# Side-chain swaps in a minibinder against a DUF4154 protein

The target is a DUF4154 domain-containing protein from Methylococcaceae.

Target sequence: MHTKQVLCFLAKTVMVLSMILQPSYALDQRELTIKAAYLFRFSLFAEWPETSLKSVDMVFCIAGDEKITQILKDVLKGRQRNQQAITVTKVKPKDDLSICHLLYIPQTSALTEHFLNAVQNRPILTVGESDVFLHQDGMIYLFKKDNRIRFAINQDAAQLANLNLRAQLLKLAEQP

Starting binder: GLTPEERDSAELLIRLARYYAKQPGEENTEETFRNFARIFVDQFLPDKSEEEKEELVQKAVQVFRETKAQ

Every structure and outcome described here comes from a prediction, not an experiment.

1. Introducing L12W into the binder raises its predicted affinity. On helix 1, L12 rests against target A37 and R79. Tryptophan keeps both, reaches target F40, V75 and L76, and hydrogen-bonds to the V75 backbone, while the binder's own F40 picks up target I34. The indole probably fills this patch more fully, with its NH as an anchor. This becomes the working design.

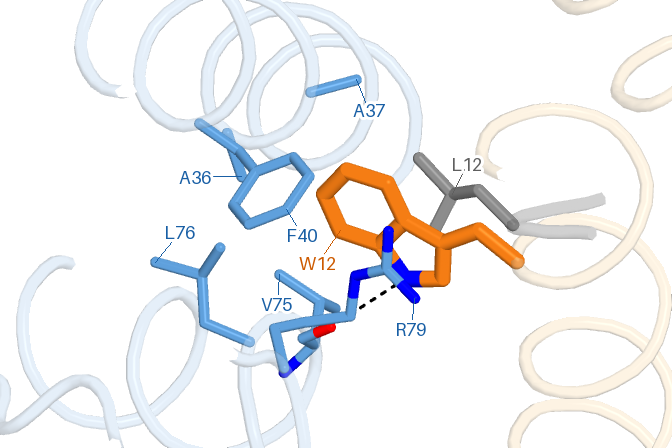
L12W beside target A37, F40, V75, L76 and R79, with the old side chain gray, the new one orange and target residues blue. Each close-up shows one of several predicted models, with close polar atoms joined by dashes; some don't hold up in repeat predictions, and the text doesn't count them.

2. Together, W12L and Q43E greatly destabilize the modelled complex. The first swap gives up the indole, and the second puts a charge on helix 2, where Q43 hydrogen-bonds to target Y38. The variant cannot be placed reliably on the target, so the contacts do not show how the swaps share the loss. W12 and Q43 stay.

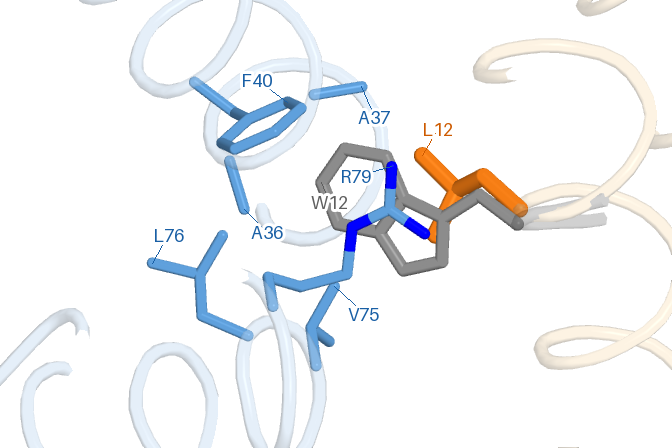
W12L near target A37, F40, V75, L76 and R79.

3. According to the prediction, Q43I makes the binder far worse at holding the target. Isoleucine is branched and nonpolar, and cannot reproduce glutamine's hydrogen bond to target Y38. Losing that bond is a plausible cause, though there is no dependable bound structure to check. Q43 is kept.

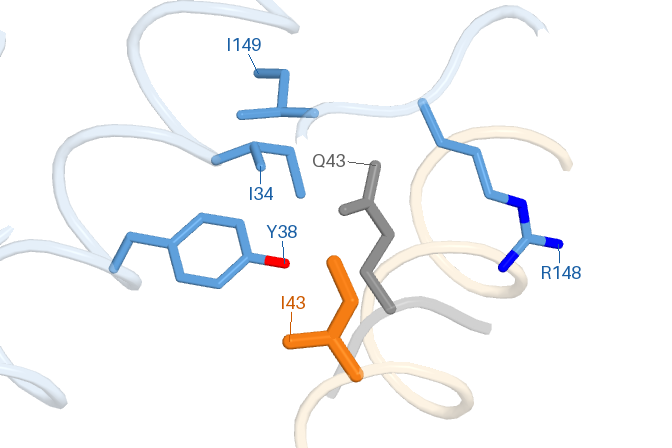
Q43I with target I34, Y38, R148 and I149.

4. For the L16Y variant, computed binding is weaker than the working design's. Binder L16, on helix 1, sits against target T33 and V75. A larger ring with a polar tip may fit poorly against these small side chains, but how the variant docks is uncertain. Leucine stays.

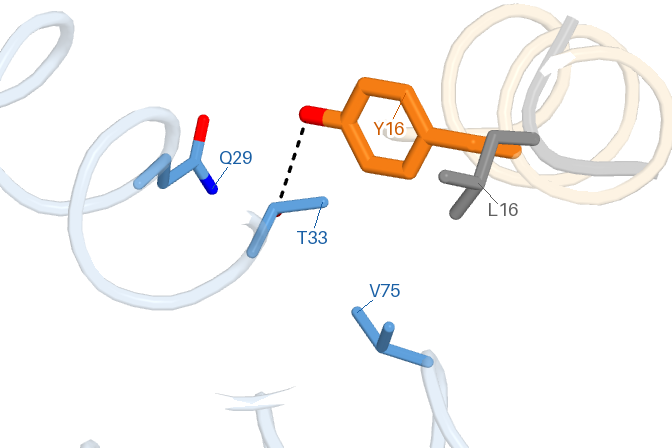
L16Y beside target Q29, T33 and V75.

5. The Y19K variant is expected to associate less readily than the working design. On helix 1, Y19 lies against target D74 and V75 and hydrogen-bonds to D74. Lysine could in principle pair with that aspartate, yet no convincing arrangement emerges. The ring's packing surface may matter more than an opposite charge, and Y19 remains.

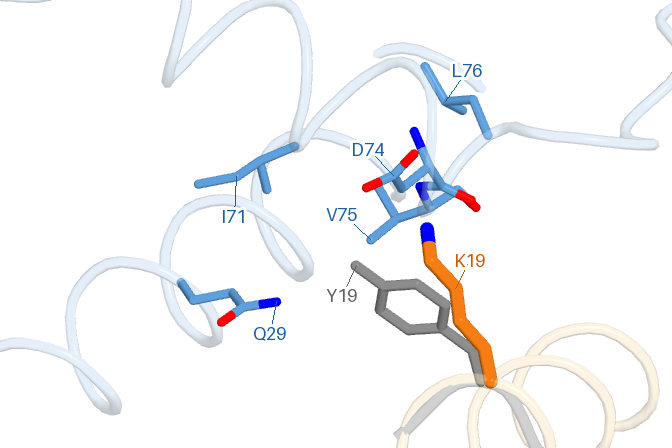
Y19K laid onto the earlier design's pose, near target I71, D74, V75 and L76.

6. Predicted binding strength for the S9Y variant is far higher than for the working design. Serine, on helix 1, offers only a hydrogen bond to target R41. Tyrosine bonds to the target backbone at A37 and R41 and leans on target F40, so it seems to supply both reach and packing. Binder Y20 also gains a bond to the backbone of target R30. S9Y is carried forward.

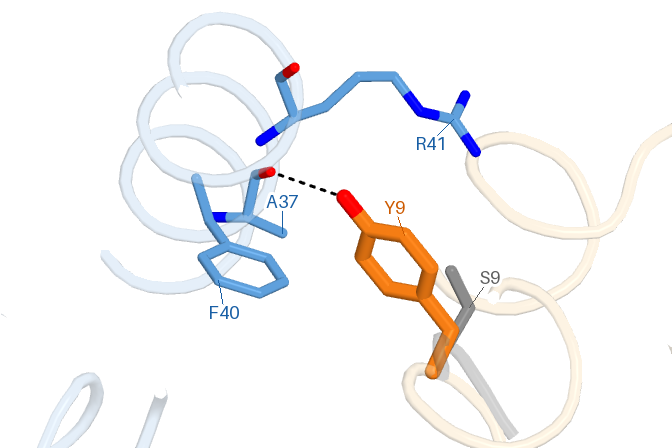
S9Y with target A37, F40 and R41.

7. Introducing Y20F and D42E raises the binder's computed affinity. On helix 1, F20 gives up tyrosine's hydrogen bonds to target T33 and the Q29 and R30 backbone, but nestles against all three residues. On helix 2, E42 keeps aspartate's salt bridge to target R148 with a longer arm. Those hydrogen bonds appear dispensable, though neither swap can be credited alone. Both join the working design.

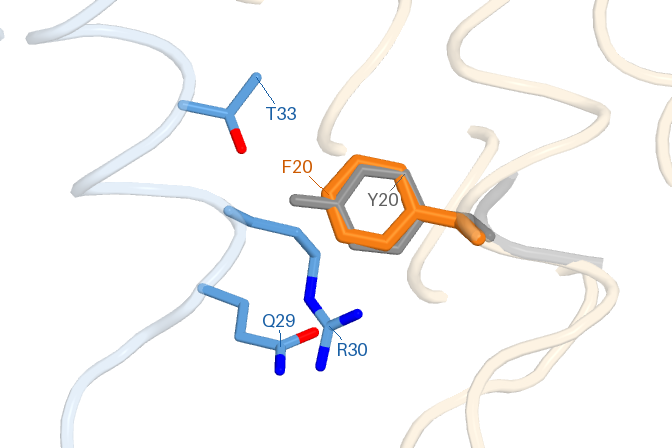
Y20F beside target Q29, R30 and T33.

8. F20K strongly destabilizes the predicted complex. It replaces the ring lying across target Q29, R30 and T33 with a flexible, positive side chain. Lost packing and repulsion from R30 could both contribute, although the binder's placement is too uncertain to tell. F20 stays.

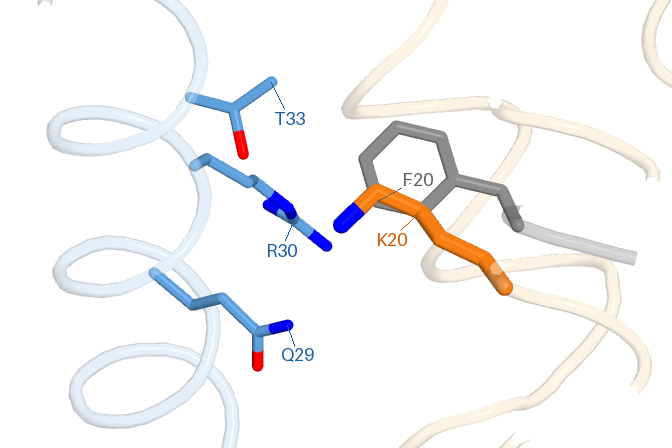
F20K with target Q29, R30 and T33.

9. F20V with Q43N is predicted to make the binder far worse at holding the target. Both side chains shrink: V20 only grazes target T33, and N43 hardly reaches target Y38. Binder F40 and F44 also lose target I34, and the F44 backbone loses its bond to target R41. Reduced reach at either site may loosen helix 2. Neither swap is kept.

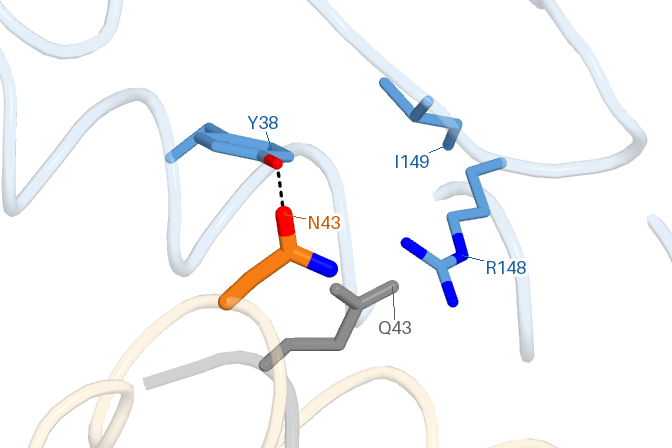
Q43N near target Y38, R148 and I149.

10. With Y9F, modelled binding is much weaker than the working design's. The ring still meets target F40, but without the hydroxyl it cannot bond to the target A37 backbone. The bridge from binder E42 to target R148 also disappears. Since the swap removes only the hydroxyl, that group looks central to what tyrosine contributes. Y9 stays.

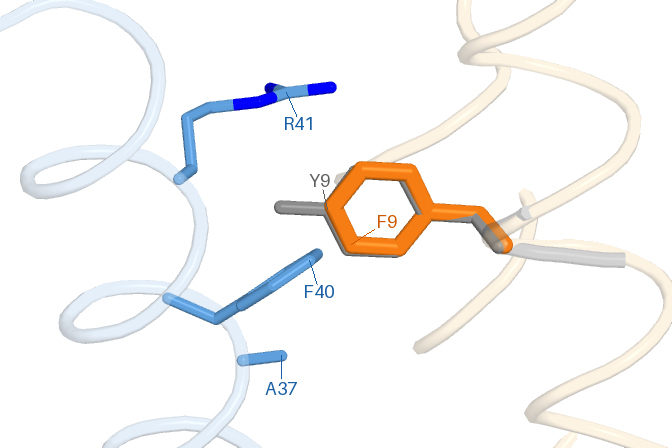
Y9F beside target A37, F40 and R41.

11. The variant carrying Y9D and E27L is predicted to associate far less readily than the working design. D9 trades tyrosine's packing and backbone bond for salt bridges to target R41 and R79. Binder W12 loses target F40 and L76, and E42 loses target R148. Binder loop position 27 makes only glancing contact before and after. The new charge pairs apparently cannot replace what is lost, though the swaps' effects are not separated. Both are dropped.

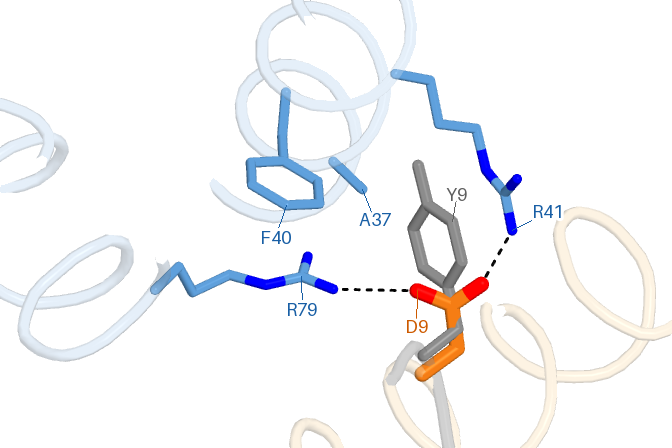
Y9D with target A37, F40, R41 and R79.

12. Combining Y9K and F44L severely destabilizes the computed complex. The binder docks differently, and K9 finds no lasting partner. On helix 2, F44 covers target I34, A37, Y38 and R41, whereas the leucine ends up against target F40 and Q80. Removing two aromatic anchors probably unseats the binder, and lysine may also be unwelcome near the target's arginines. The working design is unchanged.

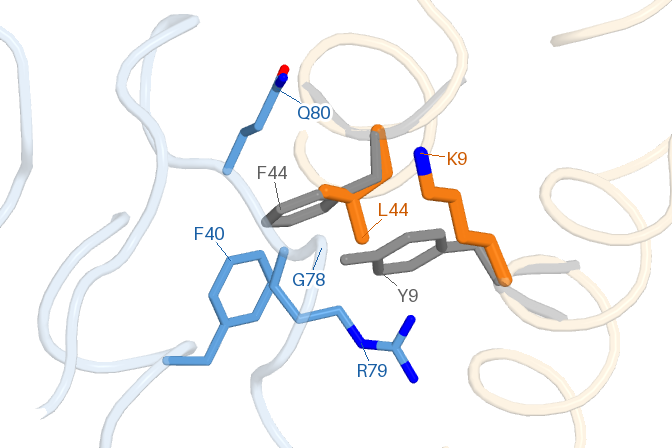
F44L and Y9K, with the old binder laid onto the new pose, near target F40, G78, R79 and Q80.

13. According to the prediction, Y9D plus Q43N leaves the binder much worse at holding the target. D9 pairs with target R79, and N43 bonds to target Y38 and, through its backbone, to R41. Binder W12 gains target V75 but loses F40, while binder E42 and F44 lose their polar links to target R148 and R41. The missing tyrosine is a likely contributor, given Y9F, but Q43N may add to the loss. Neither is adopted.

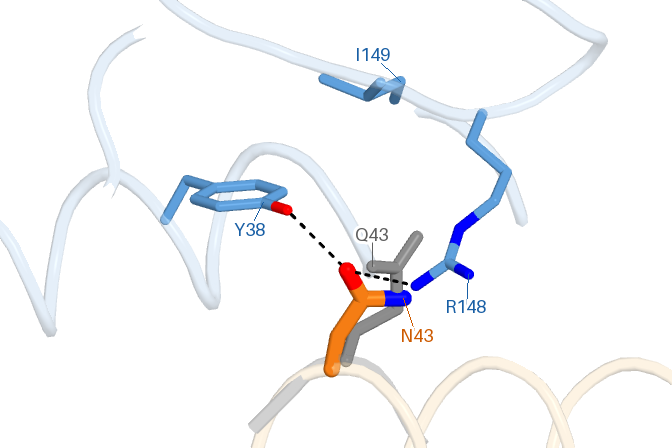
Q43N beside target Y38, R148 and I149.

14. Binding strength for the F20Q variant is computed to be far lower than for the working design. Glutamine touches and hydrogen-bonds to target R30 but lets go of Q29 and T33. A new contact between binder E27 and target L27 does not make up for it. Broad coverage by a ring seems more valuable here than a polar bond, and F20 remains.

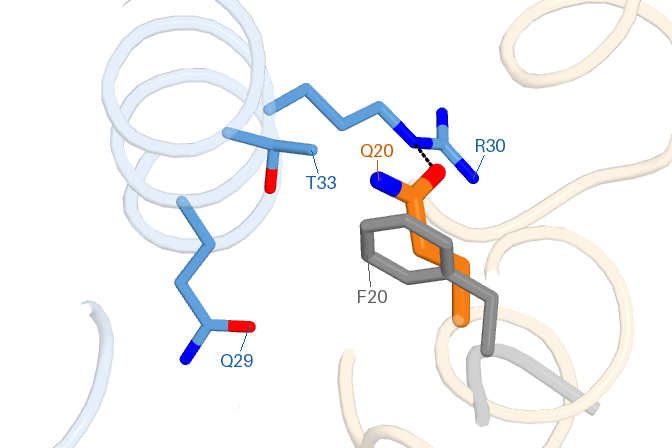
F20Q with target Q29, R30 and T33.

15. Introducing W12Y sharply lowers predicted affinity. Tyrosine contacts target A37, V75 and R79 but misses F40 and L76, and its hydrogen bond goes to the backbone of target T33 instead of V75. Binder I39 and E42 also lose target I34 and R148, respectively. The site appears to need the indole's particular size and donor position, so W12 stays.

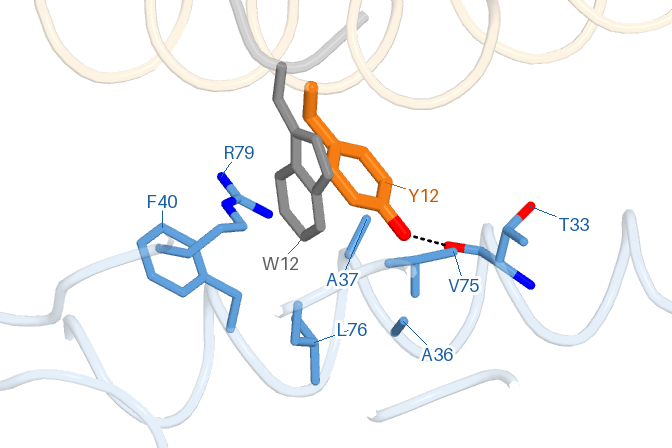
W12Y among target T33, A37, F40, V75, L76 and R79.

16. For R15M, predicted binding is on par with the working design's. On helix 1, R15 sits close to the like charge of target R79, while methionine merely brushes target K77 and R79. Binder Y9 gains packing with target A37 and T32 bonds to target R30, but D8 loses its salt bridge to target R79. These changes may offset the relief from repulsion, and the swap is not taken up.

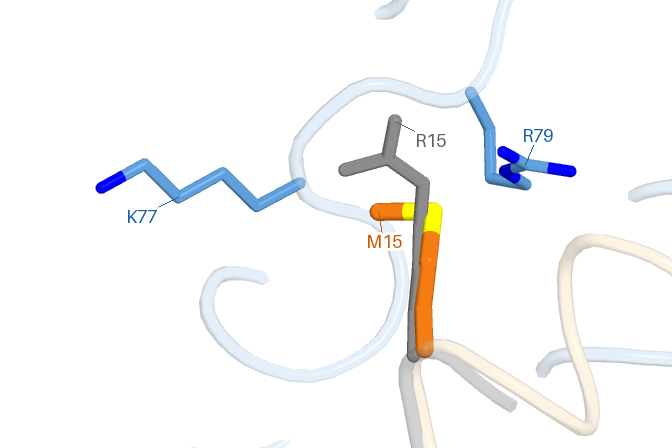
R15M beside target K77 and R79.

17. The R15D variant is expected to associate more readily than the working design. Aspartate turns the repulsion into a salt bridge with target R79. Binder Y9, W12 and E27 gain packing with target A37, V75 and A26, respectively, while D8 loses target R79 and I39 loses target I34. Comparison with methionine suggests that attracting R79 matters more than simply removing the positive charge. R15D is carried forward.

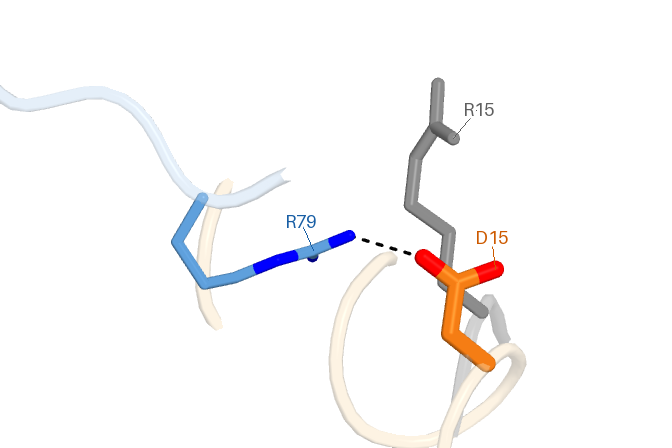
R15D with target R79.

18. Modelled binding strength with E27T and F36L is lower than for the working design. In the loop, T27 still touches target Q22 and A26, but its backbone no longer bonds to target R30, and binder N28 and T32 lose their bonds to R30 too. On helix 2, L36 keeps target R30 and I34 but loses T33. Binder W12 and I39 gain target A36 and I34. A looser hold around R30 may outweigh those gains, and either swap could be responsible. Neither is kept.

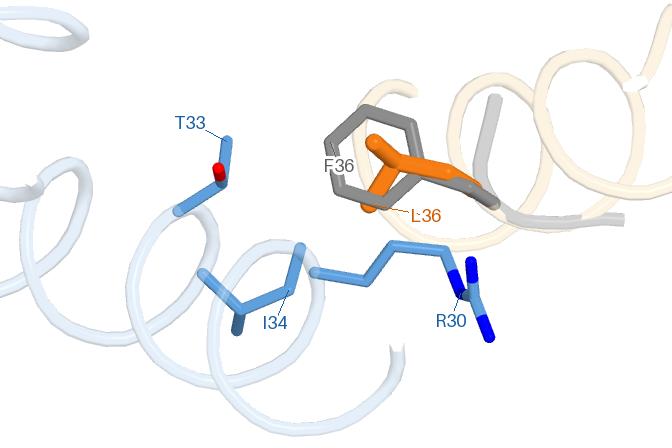
F36L beside target R30, T33 and I34.

The best design overall carries S9Y, L12W, R15D, Y20F and D42E. Its interface is modelled with confidence, and it is predicted to bind far better than the starting binder.

Final binder: GLTPEERDYAEWLIDLARYFAKQPGEENTEETFRNFARIFVEQFLPDKSEEEKEELVQKAVQVFRETKAQ

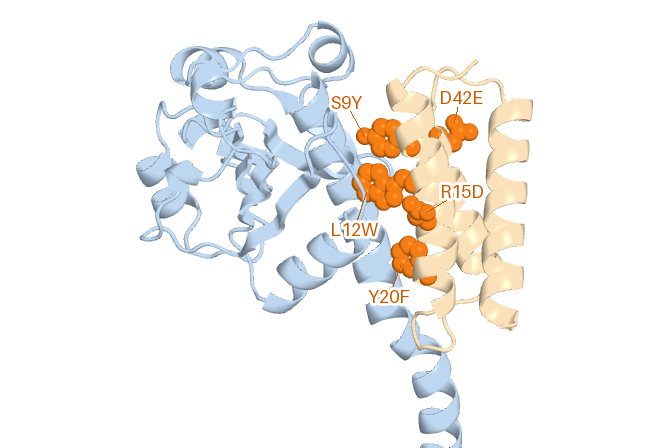
The whole final complex, with the target pale blue, the binder pale orange and the side chains that differ from the start as orange spheres.

The predictions favor a row of well-matched aromatics on binder helix 1. Position 9 wants tyrosine, with its ring on target F40 and its hydroxyl reaching the target backbone at A37. Position 12 wants tryptophan, spanning target A37, F40, V75, L76 and R79 and bonding to the V75 backbone. Position 20 wants a ring across target Q29, R30 and T33, apparently with no need for a hydroxyl. Between them, aspartate at 15 complements target R79, while L16 and Y19 cover the area around target V75.

On helix 2, the predictions favor keeping glutamine at 43 for its bond to target Y38. They also support keeping binder F36 and F44 against target I34, along with the hydrogen bonds around target R30, although that evidence comes from paired swaps.

The swaps to avoid are those that trade the rings at 9, 12, 19 or 20 for smaller or charged side chains, or that put tyrosine at 16 or isoleucine at 43. In these models, a new salt bridge or hydrogen bond pays off when the aromatic packing survives alongside it.